# Mutational analysis of a nanobody designed against a Spirulina response regulator

The target was a response regulator from Spirulina, with the sequence: MTHILVVEDSRTQRHLIARWLVKKNFQVTTVRDGLEALKQIRKQPPDIVLLDVVMPHMNGYEICRFLKSNRRTEQIRVILCSTKSTQIDRYWGLKQGADAYLCKPFKSKELLQTILRLVPPPTAT

The starting binder was a nanobody (VHH), numbered here sequentially along its chain: QVQLVESGGGLVQAGGSLRLSCAASRRGILFNEMAWFRQAPGKEREFVAKIEWLDGDTTYGDSVKGRFTISRDNAEYLVYLQMDSLKPEDTAVYYCAAALKSSDGTGPELYDYWGQGTQVTVSS

All structures and effects on binding described here were computed, and none was measured.

1. The binder mutation S102W, in CDR3, underperformed the starting design in silico and was not kept. Ser102 had formed a main-chain hydrogen bond with target Ser69, rested against Asn70 and hydrogen-bonded to the backbone of Arg71, where a target helix gives way to a loop. Tryptophan preserved the Ser69 and Asn70 contacts but exchanged the bond to Arg71 for packing, while binder Leu54 gained contact with target Arg72. The bulky indole may have been awkward to fit where the two backbones met.

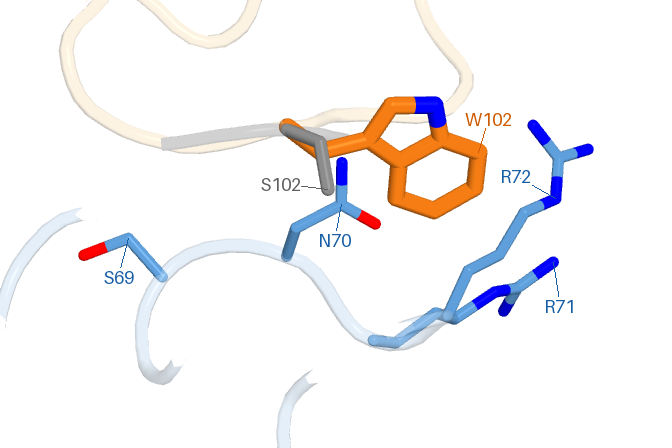
The S102W site is shown with the old side chain in gray, the new one in orange, and target Ser69, Asn70, Arg71 and Arg72 in blue. Only one of the repeated predictions is pictured each time, with dashes for its possible hydrogen bonds; a bond that most other predictions lack is treated as absent in the text.

2. With F31H in CDR1, the design underperformed the start by a wide margin in silico. Binder Phe31 had only grazed target Phe66, yet with histidine the binding mode could not be predicted reliably. So slight a contact did not explain the loss, although the phenyl ring may have supported the shape of its own loop. Phe31 was retained.

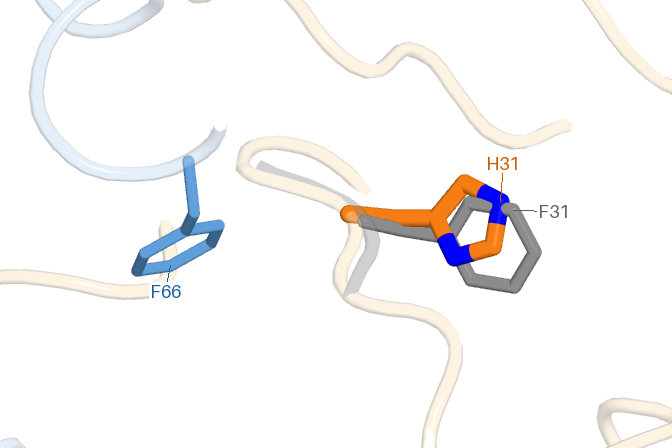
The F31H site is shown beside target Phe66.

3. G28D, also in CDR1, outperformed the start in silico and gave the best design so far. Glycine and aspartate alike made only marginal contact with target His57 and Glu62, so the contacts did not account for the gain. Replacing a flexible glycine may have restricted the loop to more useful conformations.

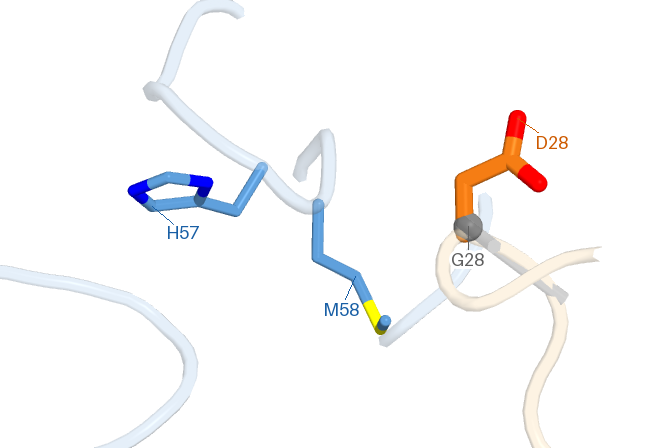
The G28D site is shown with target His57 and Met58.

4. The neighbouring mutation I29M underperformed the best design so far in silico and was discarded. Both side chains lay at the fringe of the interface, just brushing target Glu62. No change in contact explained the result, though the loop may have preferred a β-branched residue to the more flexible methionine.

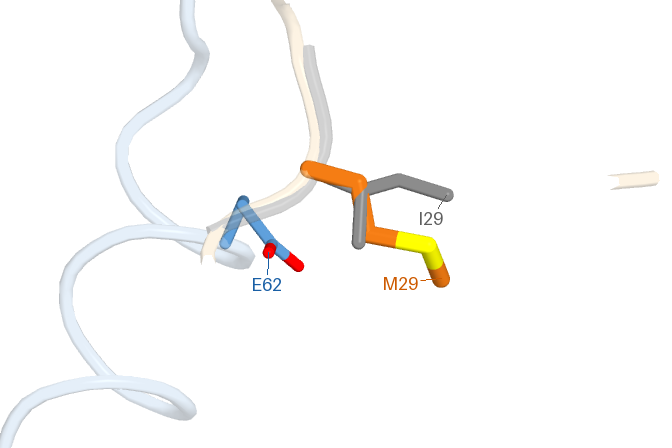
The I29M site is shown near target Glu62.

5. A design combining D55E in CDR2 with S102A in CDR3 outperformed the best design so far in silico, and both mutations were carried forward. Binder Asp55 had formed a salt bridge with target Arg72, which Glu55 scarcely contacted in this model. Ala102 gave up the hydrogen bond to target Arg71 but kept the main-chain bond to Ser69 and the packing against Asn70. Elsewhere, binder Leu30 gained packing with target Glu62, binder Leu54 met target Arg72, and binder Glu76 formed a salt bridge with target Arg42. Neither mutation could be credited alone, but the bond to Arg71 appeared dispensable.

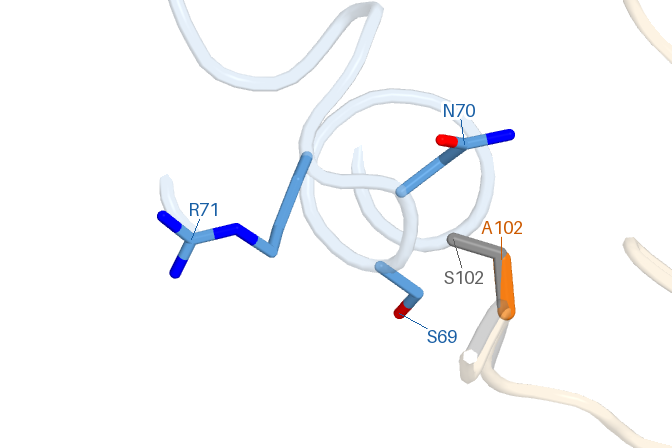
The S102A site is shown with target Ser69, Asn70 and Arg71.

6. In silico, the CDR3 mutation K101S underperformed the best design so far, so lysine stayed. Binder Lys101 had lain against target Ser69, whereas serine hardly reached it. The long aliphatic portion of lysine probably supplied packing that a short side chain could not.

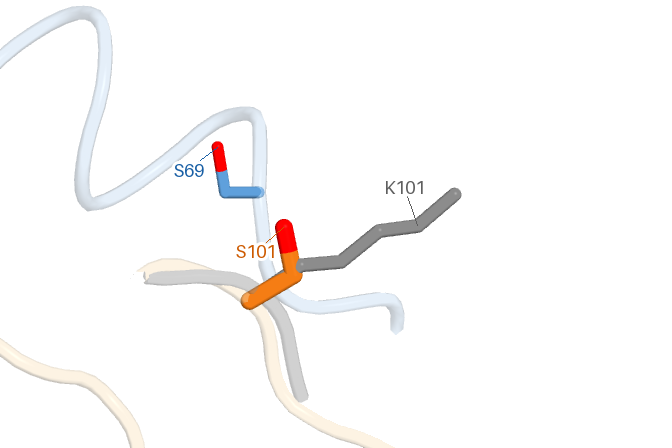
The K101S site is shown beside target Ser69.

7. Together, W53I and L54I in CDR2 greatly underperformed the best design so far in silico, and neither was adopted. Binder Trp53 had covered Leu38, Arg42 and Phe66 on the target's helices, with a hydrogen bond from its backbone to Arg42. Ile53 retained only a glancing contact with Arg42. At position 54, isoleucine still met target Arg72 and Thr73 but contacted Phe66 in place of Arg42. Binder Glu52 gained packing against target Arg72, while binder Glu76 lost its salt bridge. Removing the broad indole from a largely hydrophobic patch was a plausible cause, although the two mutations were not separated.

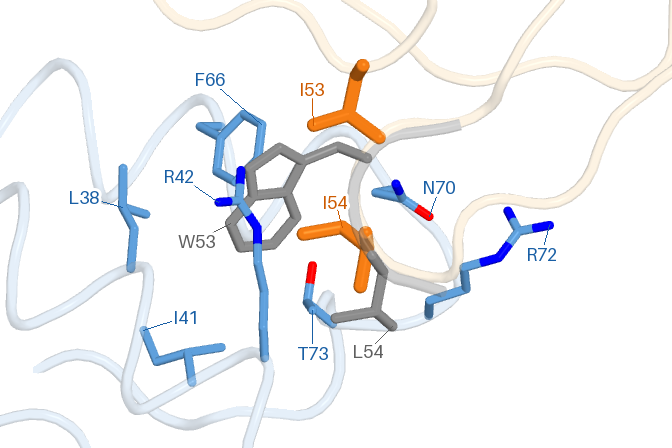
The W53I and L54I sites are shown among target Leu38, Ile41, Arg42, Phe66, Asn70, Arg72 and Thr73.

8. Pairing I29T in CDR1 with L54S in CDR2 gave a design that roughly matched the best design so far in silico and did not replace it. Thr29, like isoleucine, remained at the edge of target Glu62. Ser54 lost leucine's packing against target Arg42 and Thr73, but stayed against Arg72 and hydrogen-bonded to it. The polar bond may have compensated for the smaller surface, or the two mutations may have offset each other.

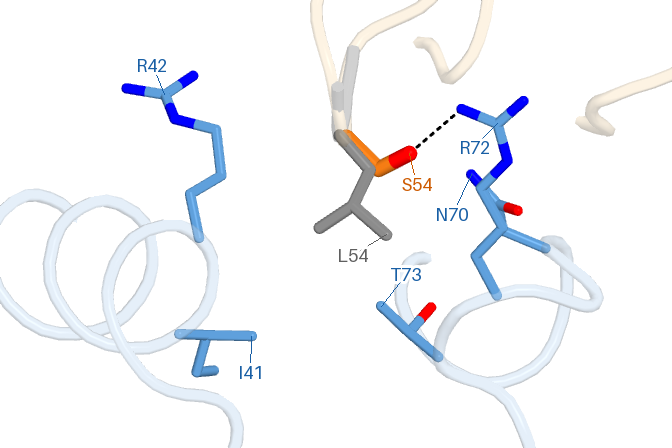
The L54S site is shown with target Ile41, Arg42, Asn70, Arg72 and Thr73.

9. L100F, in CDR3, underperformed the best design so far severely in silico and was dropped. Binder Leu100 had lain against Arg65 on a target helix and hydrogen-bonded to it through its own backbone. Phenylalanine kept the packing but lost the bond. Since both residues offer the same backbone groups, the larger, rigid ring probably displaced either the loop or the arginine.

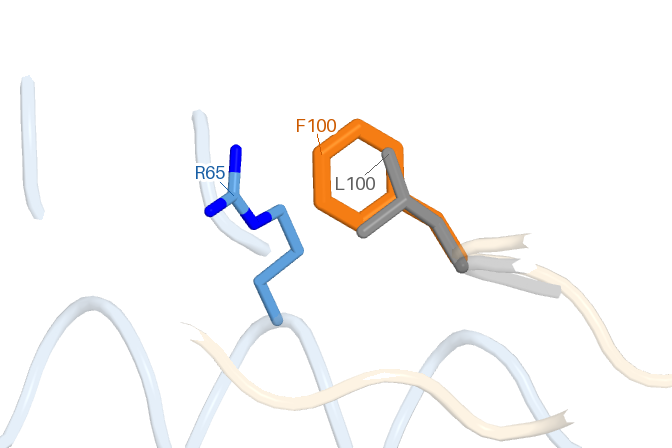
The L100F site is shown beside target Arg65.

10. The design carrying N32V in CDR1 heavily underperformed the best design so far in silico and was set aside. Binder Asn32 had nestled against target Phe66 and Asn70, hydrogen-bonding to Asn70 and to the backbone of Phe66. With valine, no dependable arrangement of the complex emerged. Its side chain can neither donate nor accept hydrogen bonds, which suggested that the asparagine amide helped to anchor the binder.

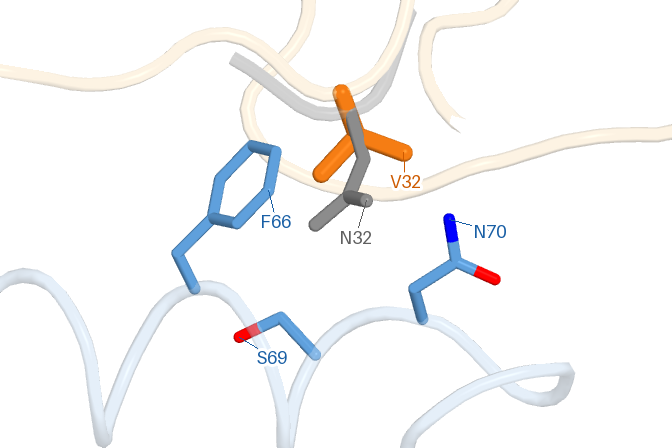
The N32V site is shown with target Phe66, Ser69 and Asn70.

11. With L54F in CDR2, the design outperformed the best design so far in silico and took its place. Binder Phe54 kept leucine's contacts with target Arg42, Arg72 and Thr73, extended to Ile41 and gained a hydrogen bond from its backbone to Arg42. The aromatic ring probably filled the space between the target helix and loop more fully, offering a flat face suited to arginine side chains.

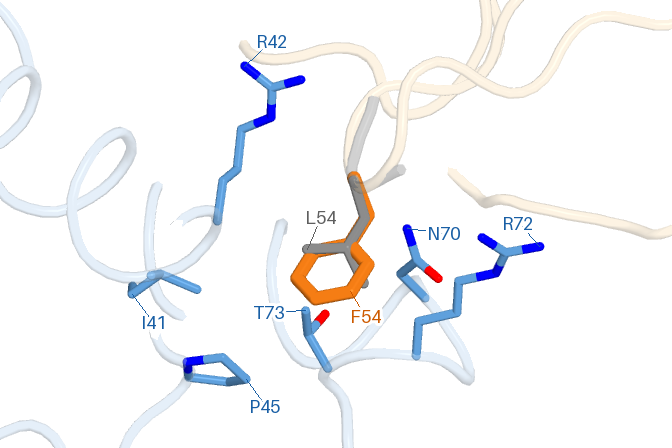
The L54F site is shown among target Ile41, Arg42, Pro45, Asn70, Arg72 and Thr73.

12. E52L, in CDR2, underperformed the best design so far in silico and was not retained. Binder Glu52 had formed a salt bridge with target Arg72, whereas leucine made no persistent contact with the target. Binder Phe54 also lost its contact with target Ile41. The likely cost was the removal of a negative charge that complemented the arginine.

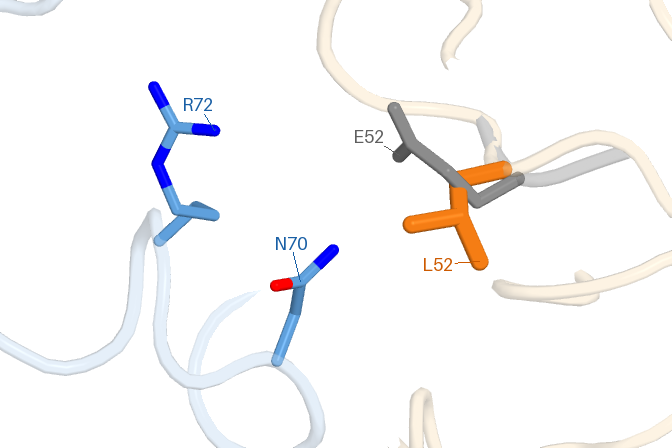
The E52L site is shown with target Asn70 and Arg72.

13. The combination of L30V in CDR1 and L100E in CDR3 underperformed the best design so far by a large margin in silico, and both leucines stayed. Binder Leu30 had sat among target Leu38, Met58, Glu62, Ile63 and Phe66, its backbone hydrogen-bonded to Glu62 and Arg65. The shorter valine kept only the packing against Leu38, Met58 and Phe66. Glu100 formed a salt bridge with target Arg65 in place of leucine's packing and backbone bond, and binder Phe54 lost contact with target Ile41. Binder Arg26 gained a salt bridge with target Glu62 and a hydrogen bond to the backbone of His57, a residue to which binder Asp28 also bonded. These polar gains apparently could not replace the lost packing and backbone bonds, though each mutation's share remained unknown.

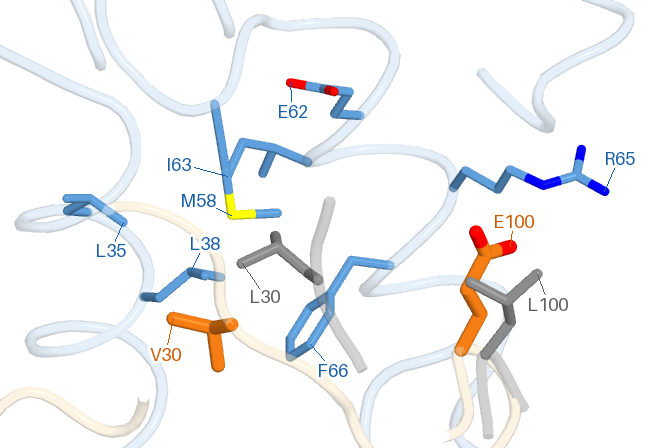
The L30V and L100E sites are shown with target Leu35, Leu38, Met58, Glu62, Ile63, Arg65 and Phe66.

14. The CDR2 reversion E55D performed about level with the best design so far in silico, and Glu55 was kept. By this stage Glu55 was modelled in a salt bridge with target Arg72. Aspartate made the same bridge, while binder Phe54 gained contact with target Pro45. Side-chain length therefore seemed to matter little between the two acids in this background.

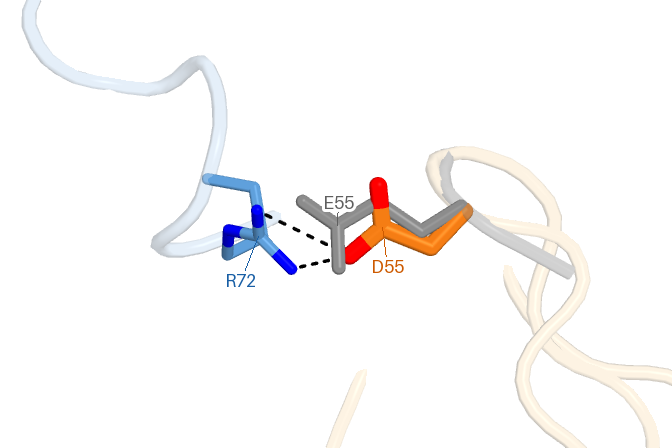
The E55D site is shown beside target Arg72.

15. In silico, N32P in CDR1 greatly underperformed the best design so far and was rejected. Proline still rested against target Phe66 but lost asparagine's hydrogen bonds and its contact with Asn70. Binder Leu30 also lost packing against target Glu62 and Ile63, and binder Trp53 lost its backbone bond to target Arg42. The binder's own framework Arg72 came close to that like-charged Arg42. Binder Glu55 gained packing against target Arg72, and the backbone of binder Leu100 bonded to target Ser69. As with valine, the missing amide was the probable cause, perhaps compounded by proline's constraint on the loop.

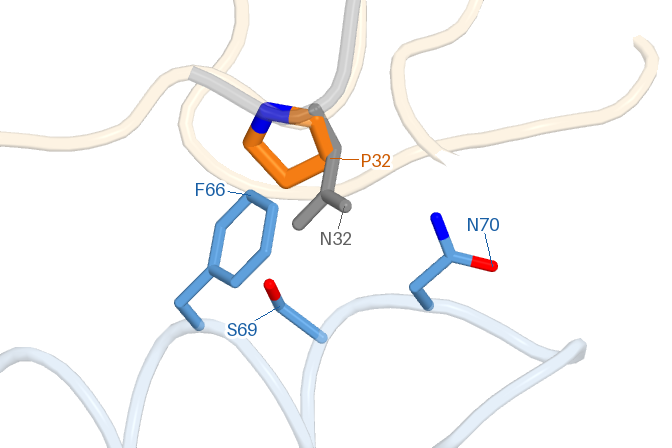
The N32P site is shown with target Phe66, Ser69 and Asn70.

The best design overall was design 11, which carried G28D, L54F, D55E and S102A. It far outperformed the start in silico, and its interface was predicted with confidence. Its sequence was: QVQLVESGGGLVQAGGSLRLSCAASRRDILFNEMAWFRQAPGKEREFVAKIEWFEGDTTYGDSVKGRFTISRDNAEYLVYLQMDSLKPEDTAVYYCAAALKASDGTGPELYDYWGQGTQVTVSS

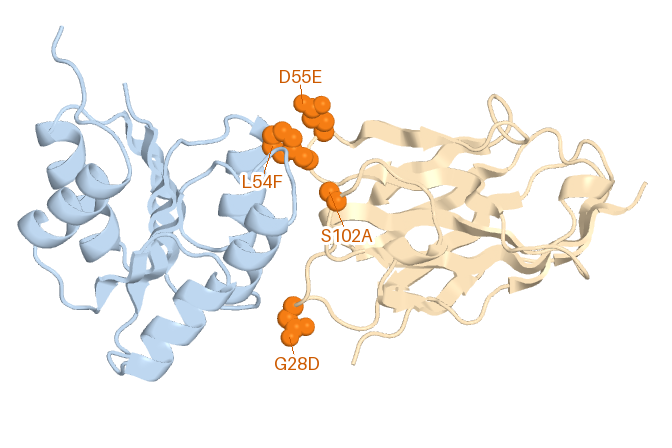
The final complex is shown with the target in pale blue, the binder in pale orange, and the G28D, L54F, D55E and S102A side chains as orange spheres.

Taken together, the predictions favored a binder that covered the target's helices with hydrophobic side chains and secured them with well-placed hydrogen bonds. Binder Leu30 and Trp53 shared the patch around target Leu38 and Phe66, while phenylalanine did best at position 54, spanning target Ile41, Arg42, Arg72 and Thr73. Position 32 called for the asparagine amide, directed at target Phe66 and Asn70. Acidic residues at binder positions 52, 55 and 57 complemented target Arg72, with either acid acceptable at 55. In CDR3, the predictions favored leucine at 100 against target Arg65, the long lysine at 101 against Ser69, and a small residue at 102 where the backbones paired. Aspartate at 28 and phenylalanine at 31 were also preferred, despite making little contact with the target.

The predictions disfavored aromatic bulk at binder positions 100 and 102, valine or proline at 32, histidine at 31, methionine at 29, serine at 101 and loss of the charge at 52. Smaller side chains at 30 and 53 also appeared unfavorable, although each was examined only alongside another mutation.